# Shaping a helical minibinder for a RelE/ParE family toxin

The target was a RelE/ParE family toxin from a type II toxin-antitoxin system of Xanthobacter aminoxidans.

Target sequence: MAAVRAVKVRLTPAAQQDLAAILAYLERQSPQGRRRVGSAIRRTLVLLSASPFIGRPGEIKPARLFPVRGYPYLIAYSVDAERNVISVASIVHMVRDPGYIGPS

Its site spanned a helix bearing Arg43, Leu47 and Ala50, a strand bearing Phe66 and Pro67, and loops around Ile54, Arg69 to Pro72, and Met94 to Ile101. The binder, a 73-residue minibinder, met this surface with its first two helices.

Starting binder: SRRRRIARLLRRYRRLARRLVRNYRAQGYSEREIRAFLRTLAGAAATVAKYSLGASPRAQRTIVRVLEGEIDA

Backbone model:
């Protein structure tokens, strides 16, 4: 049995702006910062494509949240099951609130 | 307490990891692919523990080891 196809991932224009700002910020911190955070975000998106419903549902539907490995950022995304697509709406900094971070 | 919150986080991520391994195997992912997914999940959990709960580097390493080991469960 062949593996089920991974869900496509798209970034909205707002999420693209968030990503660019994060990359720029981390590049200023170290010469390798941009590459490292970019890789972490990509690896996280690959996990989401294989497990679209892994993120915790937010109070405002249909948003879900999942943390970026190694950095204090959350991917806010929705699942469009009809089109088999994850739409990343924003990439936001973590707040100190354990109730909103991680699976239920 | 911090220790209790970290333990609760770890319990939740362990349940998730076990479910995901079962689901990934049922979907036909290779063991190599599943291990890579667990590495990313474990890193995400350790990151939450670090930045939201103030977990020590030792606690973070423990979280990673435990979660990555779920492939053998």
């Amino acid at each position: 049995m062949a593996a089920v196809r991974a869900v496509k991932v798209r970034l909205t224009p707002a999420a693209q702006q968030d990503l660019a700002a994060i990359l720029a910020y981390l590049e200023r911190q170290s010469p390798q910062g941009r590459r490292r955070v970019g890789s972490a975000i990509r690896r996280t998106l690959v996990l989401l494509s294989a497990s679209p419903f892994i993120g915790r549902p937010g109070e405002i539907k249909p948003a879900r949240l999942f943390p970026v490995r190694g950095y204090p950022y959350l991917i806010a995304y929705s699942v469009d099951a009809e089109r088999n697509v994850i739409s990343v709406a924003s990439i936001v900094h973590m707040v100190r609130d354990p109730g909103y971070i991680g699976p239920s | 307490s911090r220790r209790r919150r970290i333990a609760r986080l770890l319990r939740r991520y362990r349940r998730l990891a076990r479910r995901l391994v079962r689901n990934y195997r049922a979907q036909g992912y290779s063991e190599r692919e599943i291990r890579a997914f667990l590495r990313t999940l474990a890193g995400a959990a350790a990151t939450v523990a670090k930045y939201s709960l103030g977990a020590s580097p030792r606690a973070q390493r423990t979280i990673v080891r435990v979660l990555e080991g779920e492939i053998d469960a």

All structures and binding effects described here were computed, and only experiments could confirm them. Each variant was built from, and compared with, the best design so far, called the reference. Residues belong to the binder unless assigned to the target.

## Helix 1 and its neighbours on helix 2

For R5L/Q27L, the prediction was a large loss in affinity. In helix 1, Arg5 had only grazed target Pro98, and Gln27 had grazed target Ala3 and Val4. With leucine at both positions, the binder could not be placed reliably. Such light contacts did not explain so large an effect, and the starting design remained the reference.

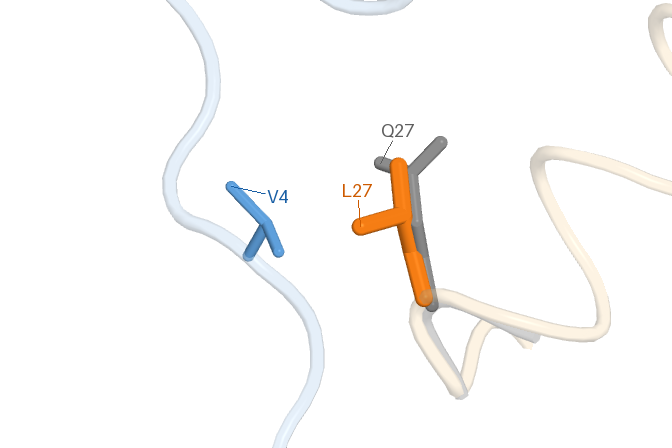
Q27L near target Val4, with the variant laid onto the earlier pose; in close-ups the old side chain is gray, the new one orange and target residues blue. The close-ups each come from a single predicted structure, whose polar contacts are dashed; only those that persist from model to model count as bonds in the text.

Variant Y13K/L41Y, assessed against the target, showed a steep fall in computed affinity and was dropped. Tyr13 had rested on target Gly102 and Pro103, and Leu41, in helix 2, on target Phe66. No dependable complex emerged. Losing a ring at one site or introducing a hydroxyl into nonpolar packing at the other could have been responsible.

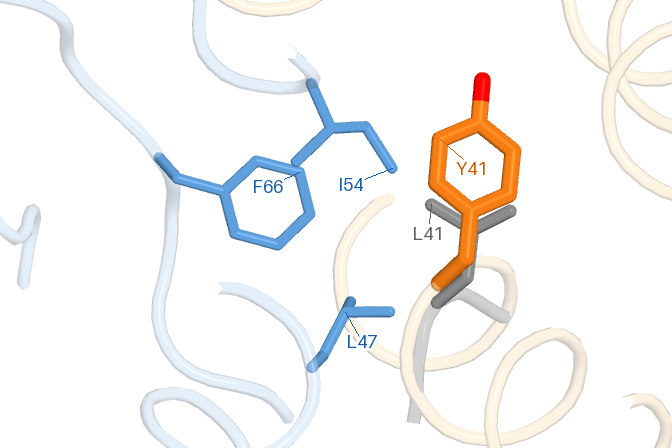
L41Y with target Leu47, Ile54 and Phe66.

After Y24F/T40E, the predicted affinity was higher, and this variant became the reference. Phe24 gave up the tyrosine's hydrogen bond to target Ser51 but still lay against target Ala50 and Ser51. In helix 2, Thr40 had touched target Leu47, whereas Glu40 reached target Arg43 and formed a salt bridge with target Arg69. Arg5 also settled against target Pro98. An acid among arginines was a plausible source of the gain, although neither change was tested alone.

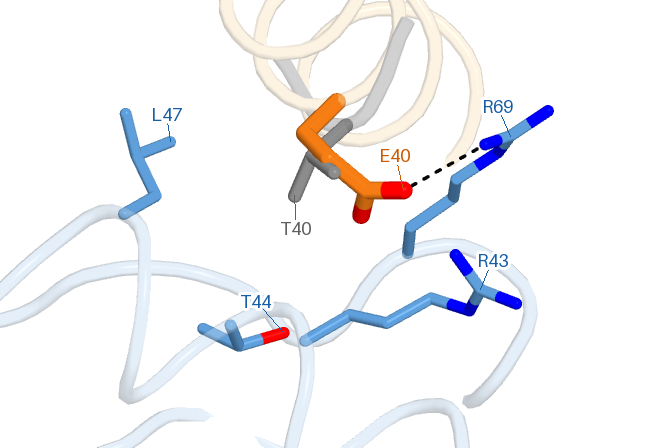
T40E with target Arg43, Thr44, Leu47 and Arg69.

## The middle of helix 2

The F37L variant was modelled as a far weaker binder than the reference and was set aside. The Phe37 ring had covered Val46, Leu47 and Ala50 on the target's helix, and with leucine there was no reliable binding position. In this background, the smaller side chain may have covered too little of that nonpolar patch.

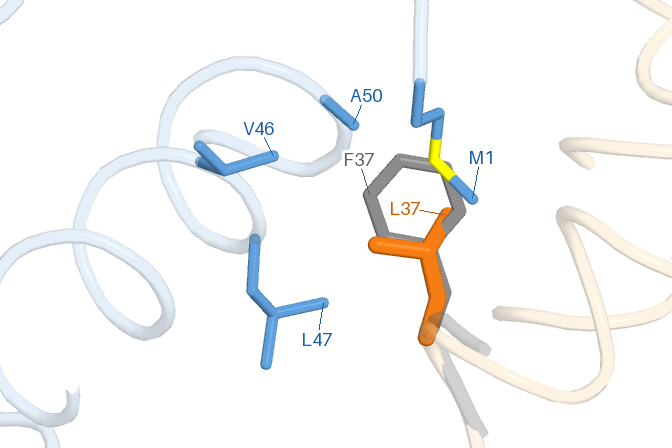
F37L with target Met1, Val46, Leu47 and Ala50.

Variant G43E behaved in the calculations as a severely compromised binder and was not kept. Gly43 had scarcely reached target Arg69, whereas Glu43 formed a salt bridge with it. However, Arg39 now lay close to the same positive charge, and Leu53 lost target Pro98. Repulsion and disturbed packing may have outweighed the new ion pair.

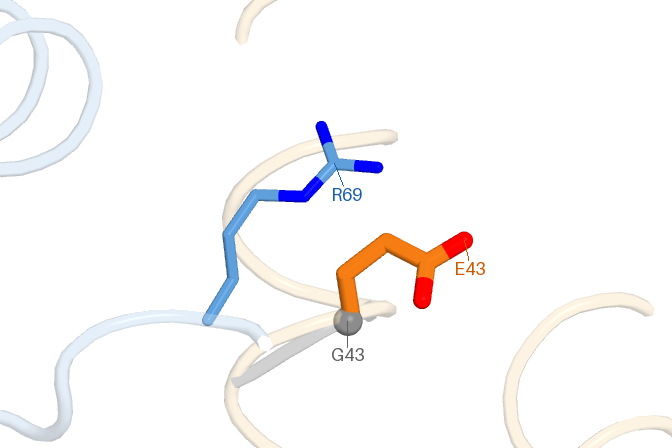
G43E with target Arg69.

In the presence of A44S, predicted binding appeared greatly diminished, so alanine stayed. Both side chains sat against target Phe66 and Pro67. Because these neighbours were unchanged, the likely cost was chemical: a hydroxyl pressed against nonpolar rings loses water without finding a good replacement partner. Serine also favors a helix less than alanine does.

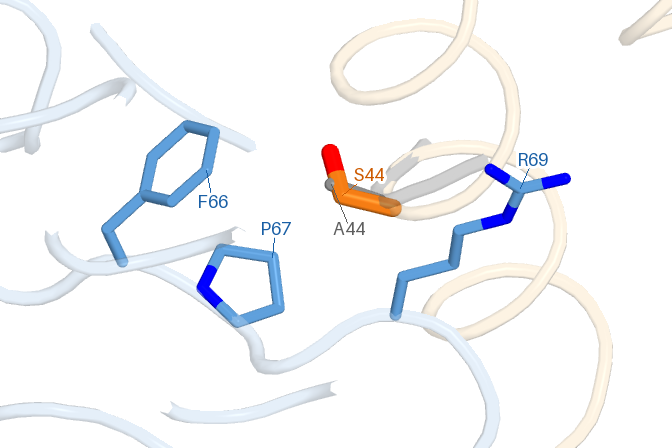
A44S with target Phe66, Pro67 and Arg69.

## The flanks of the interface

For R12Y/F37L/T62I, the estimate was no real difference in affinity, and the reference stood. Arg12, in helix 1, had lain against target Ile101, while Tyr12 only brushed target Ile54 and Arg56. Leu37 retained target Leu47 and Ala50 but not Val46, and Leu16 lost its packing with target Ile54. Position 62, in helix 3, made no lasting target contact. The accompanying changes apparently offset the penalty seen with F37L alone, though the contacts did not show how.

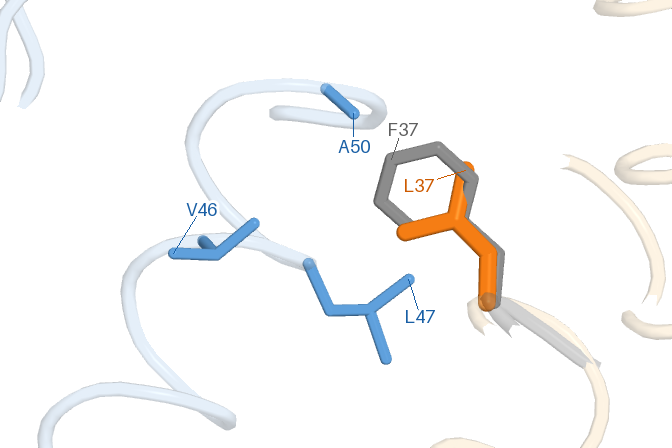
F37L with target Val46, Leu47 and Ala50.

Variant R12M/V48I/L53V showed a large loss in computed affinity and was discarded. Met12 met target Pro103 in place of Ile101. In helix 2, Ile48 kept the valine's contacts with target Pro67 and Tyr100, but Val53 lost the leucine's hold on target Pro98 and merely skimmed target Ile101. Shortening residue 53 was a plausible cause, though it was not isolated.

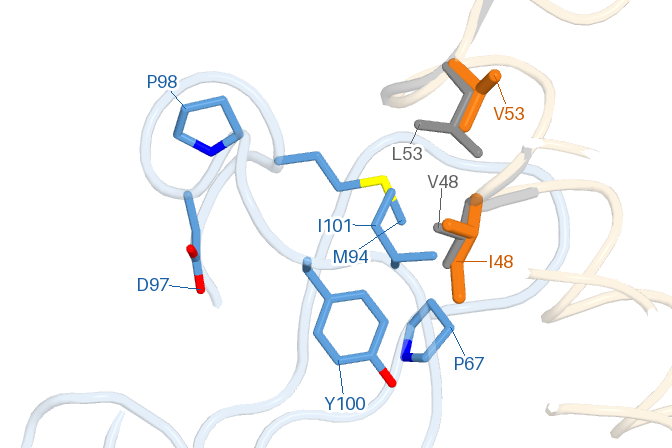
V48I and L53V with target Pro67, Met94, Asp97, Pro98, Tyr100 and Ile101.

After R12Y/F37L/G69A, the modelled affinity was higher, and all three changes entered the reference. Tyr12 again traded target Ile101 for light contact with target Ile54 and Arg56, while Leu37 rested on target Leu47. Neither glycine nor alanine at binder position 69 contacted the target steadily. This variant differed from R12Y/F37L/T62I only in helix 3, suggesting an indirect effect, perhaps because alanine steadies a helix better than glycine.

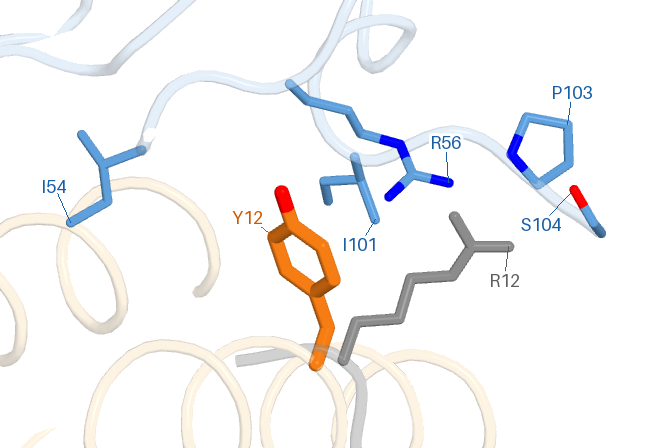
R12Y with target Ile54, Arg56, Ile101, Pro103 and Ser104.

## The target's Arg69 loop and the interface rim

The T47H variant was predicted to be much the weaker binder and was rejected. Thr47, in helix 2, had nestled against target Gly70 and hydrogen-bonded to its backbone. With histidine, the complex could not be modelled with confidence. The larger ring probably could not reproduce this close fit to the main chain.

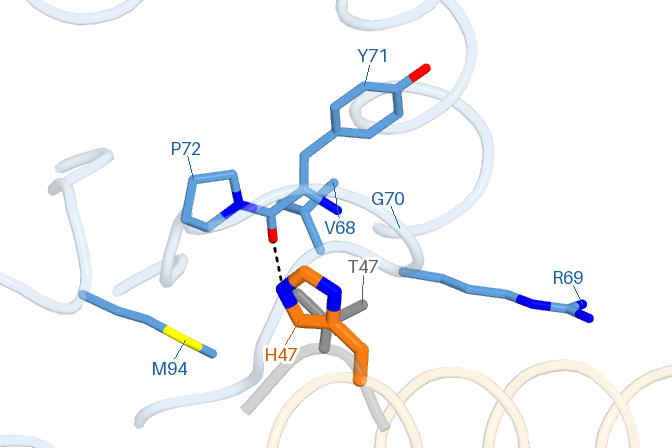
T47H with target Val68, Arg69, Gly70, Tyr71, Pro72 and Met94.

Variant Y12K/Q27L/Y51M behaved in the model as a badly compromised binder, leaving the reference unchanged. Tyr12 had been marginally in touch with target Ile54 and Arg56, and Gln27 with target Ala3. Tyr51, in helix 2, had leaned firmly on target Tyr71 and Pro72. No trustworthy arrangement was found for the variant. Loss of that ring packing was a reasonable suspect, as was a lysine near target Arg56.

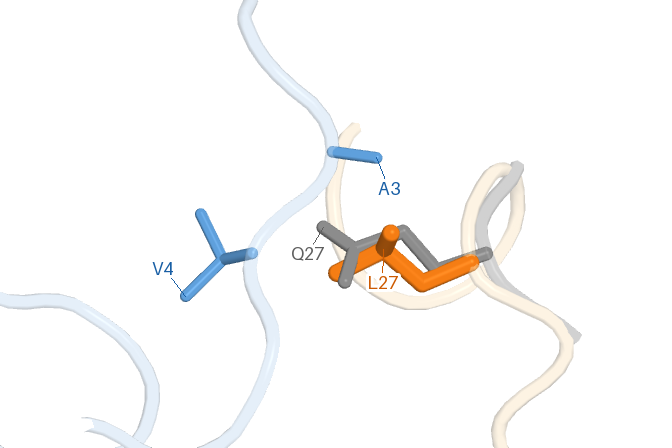
Q27L near target Ala3 and Val4, with the variant laid onto the earlier pose.

In the presence of L16I/Q27V, computed binding appeared sharply diminished, and neither change was kept. Leu16 and Gln27 had made only glancing contact with target Ile54 and Ala3, respectively, yet the variant had no well-defined binding position. Both new side chains branch at the beta carbon and may have destabilized helix 1.

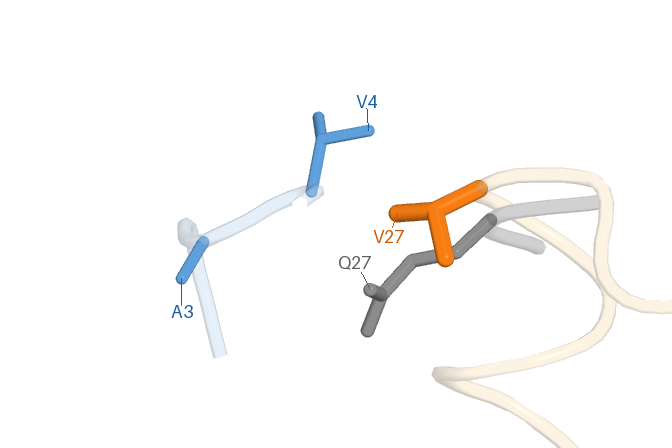
Q27V with target Ala3 and Val4.

For R39F/L41F, the forecast was essentially unchanged affinity, so the reference was retained. Arg39 had hardly met target Arg69, whereas Phe39 lay against it and made a backbone hydrogen bond to it. Phe41 kept target Phe66 but lost target Ile54, which Leu20 picked up. Tyr12 gained target Gly102, and the Gly28 backbone bonded to target Arg5. These gains seemed to be balanced by the loss of the Glu40 salt bridge to target Arg69 and of Ala44 packing with target Pro67.

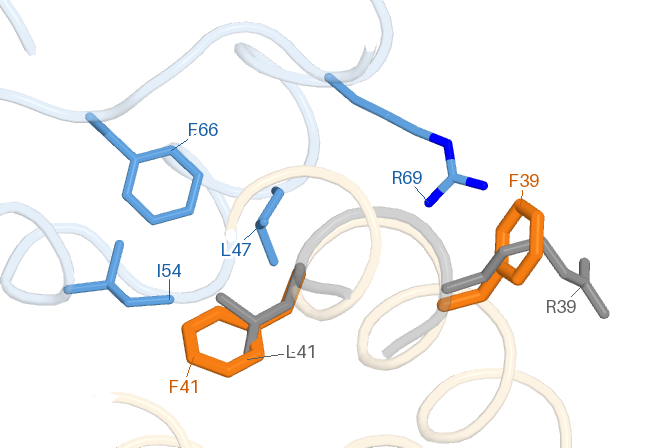
L41F and R39F with target Leu47, Ile54, Phe66 and Arg69.

Variant R8I/Y51F showed a loss in predicted affinity and was not adopted. In helix 1, a faint contact between Arg8 and target Pro103 gave way to packing of Ile8 against target Ile101, and Tyr12 gained target Gly102. Phe51 preserved the contacts with target Tyr71 and Pro72. The contacts therefore did not explain the decline, which could have come from either change.

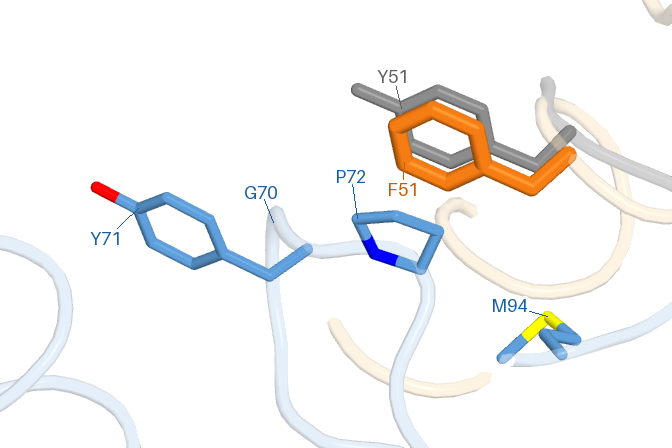
Y51F with target Gly70, Tyr71, Pro72 and Met94.

After L20V/E40H/V48E, the expected affinity was far lower, and the reference stood. Val20 lost the leucine's slight contact with target Leu47. His40 touched target Arg43, Leu47 and Arg69 but lacked the salt bridge. Glu48 paired with target Arg56 and kept target Pro67, while giving up target Tyr100 and Ile101. Phe24 and Leu41 also lost packing, although Tyr51 gained target Met94. The new ion pair apparently could not repay these losses.

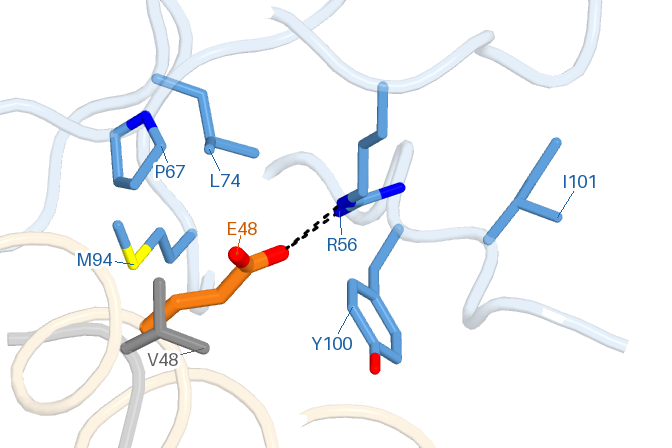
V48E with target Arg56, Pro67, Leu74, Met94, Tyr100 and Ile101.

The Y51H variant was computed to be a far weaker binder, so tyrosine was retained. Tyr51 had spanned target Tyr71 and Pro72, but histidine reached only the proline. This single change suggested that a smaller, more polar ring could not supply the aromatic packing that suited this loop.

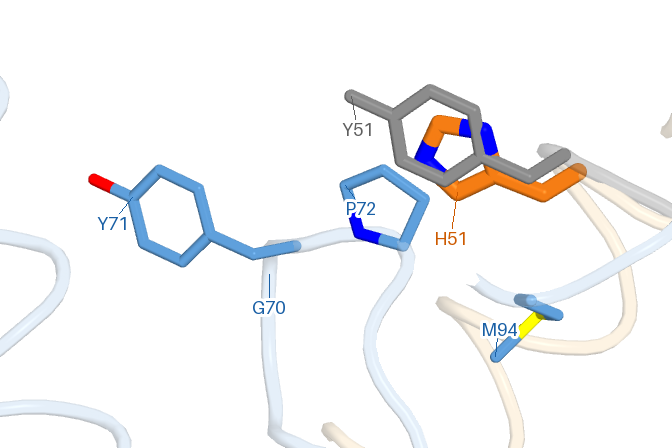
Y51H with target Gly70, Tyr71, Pro72 and Met94.

## The patch around target Ala50

Variant F24L behaved in the calculations as an improved binder and became the reference. Leucine kept the contact with target Ala50, while Leu20 now packed with target Leu47, and Tyr29, in the loop after helix 1, reached target Ala50. A more compact nonpolar side chain probably let its neighbours close in on the target's helix.

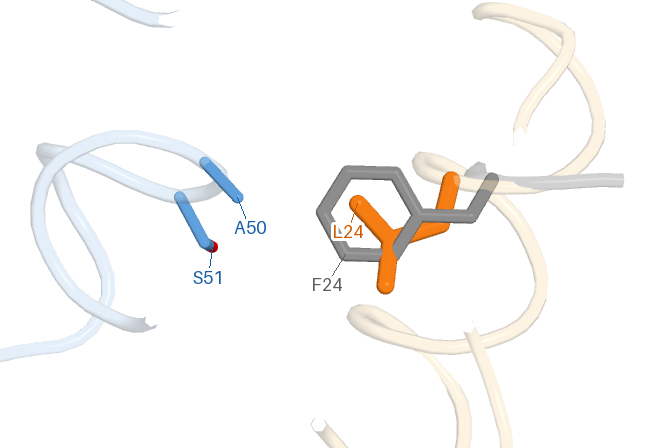
F24L with target Ala50 and Ser51.

In the presence of Y12A/L24E/L41I, modelled binding appeared much diminished, and the variant was rejected. Ala12 kept only a slight contact with target Arg56, Glu24 left target Ala50 and just brushed target Ser51, and Ile41 held target Ile54 but lost Phe66. The whole binder shifted. Leu20 and Leu37 moved from target Leu47 to Ile54, Tyr29 lost target Ala50, and Tyr13 met target Arg56. A charge on the nonpolar patch may have driven the slip, though the other changes could have contributed.

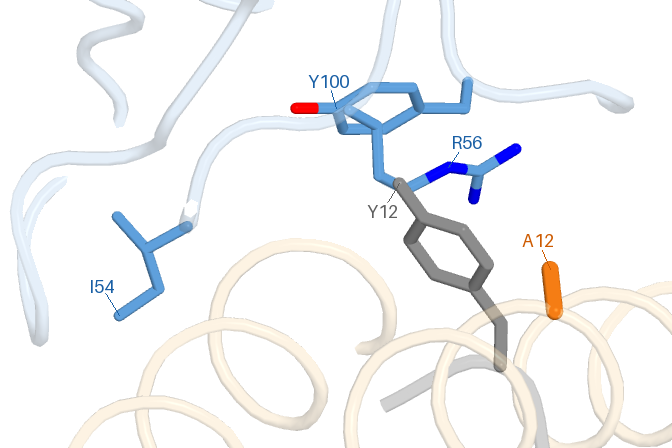
Y12A with target Ile54, Arg56 and Tyr100.

## What the target asks of a binder

The best design overall was the F24L variant, which carried R12Y/Y24L/F37L/T40E/G69A relative to the start. It was predicted to bind far better than the starting design, with a confidently modelled interface.

Final binder: SRRRRIARLLRYYRRLARRLVRNLRAQGYSEREIRALLRELAGAAATVAKYSLGASPRAQRTIVRVLEAEIDA

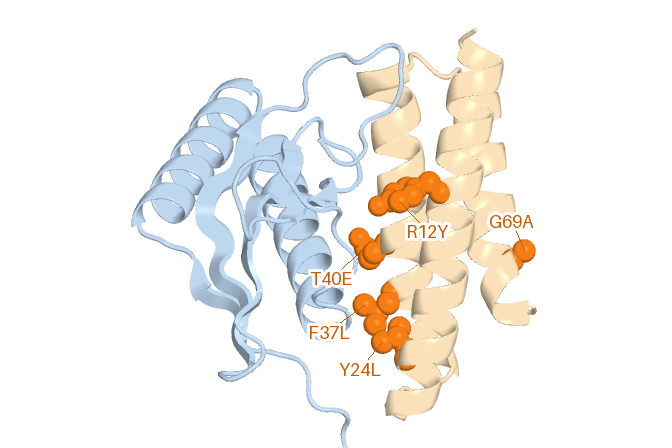
The final complex, with the target pale blue, the binder pale orange and side chains that differ from the start shown as orange spheres.

The predictions favored nonpolar cover for the target's helix, with Leu20, Leu24, Tyr29 and Leu37 gathered over target Val46, Leu47 and Ala50. Leucine outperformed phenylalanine at position 24, but was acceptable at 37 only alongside other changes.

Helix 2 carried most of the remaining interface. The favored pattern was an acid at 40 between target Arg43 and Arg69, a hydrophobic residue at 41, and a small nonpolar alanine at 44 against target Phe66 and Pro67. Thr47 supplied a compact hydrogen-bond donor for the target Gly70 backbone, and Tyr51 a large ring for target Tyr71 and Pro72. Val48 and Leu53 covered target Pro67, Ile101 and Pro98, while Ser52 hydrogen-bonded to the backbone at target Val95 and Asp97.

The clearest changes to avoid, each predicted to be costly on its own, were glutamate at 43, serine at 44, and histidine at 47 or 51. Variants with acids at 24 or 48, or with nonpolar replacements for Gln27, also fared poorly, though always in combination. Overall, the predictions favored close nonpolar packing with a few well-placed polar bonds, and did not reward salt bridges gained at the expense of that packing.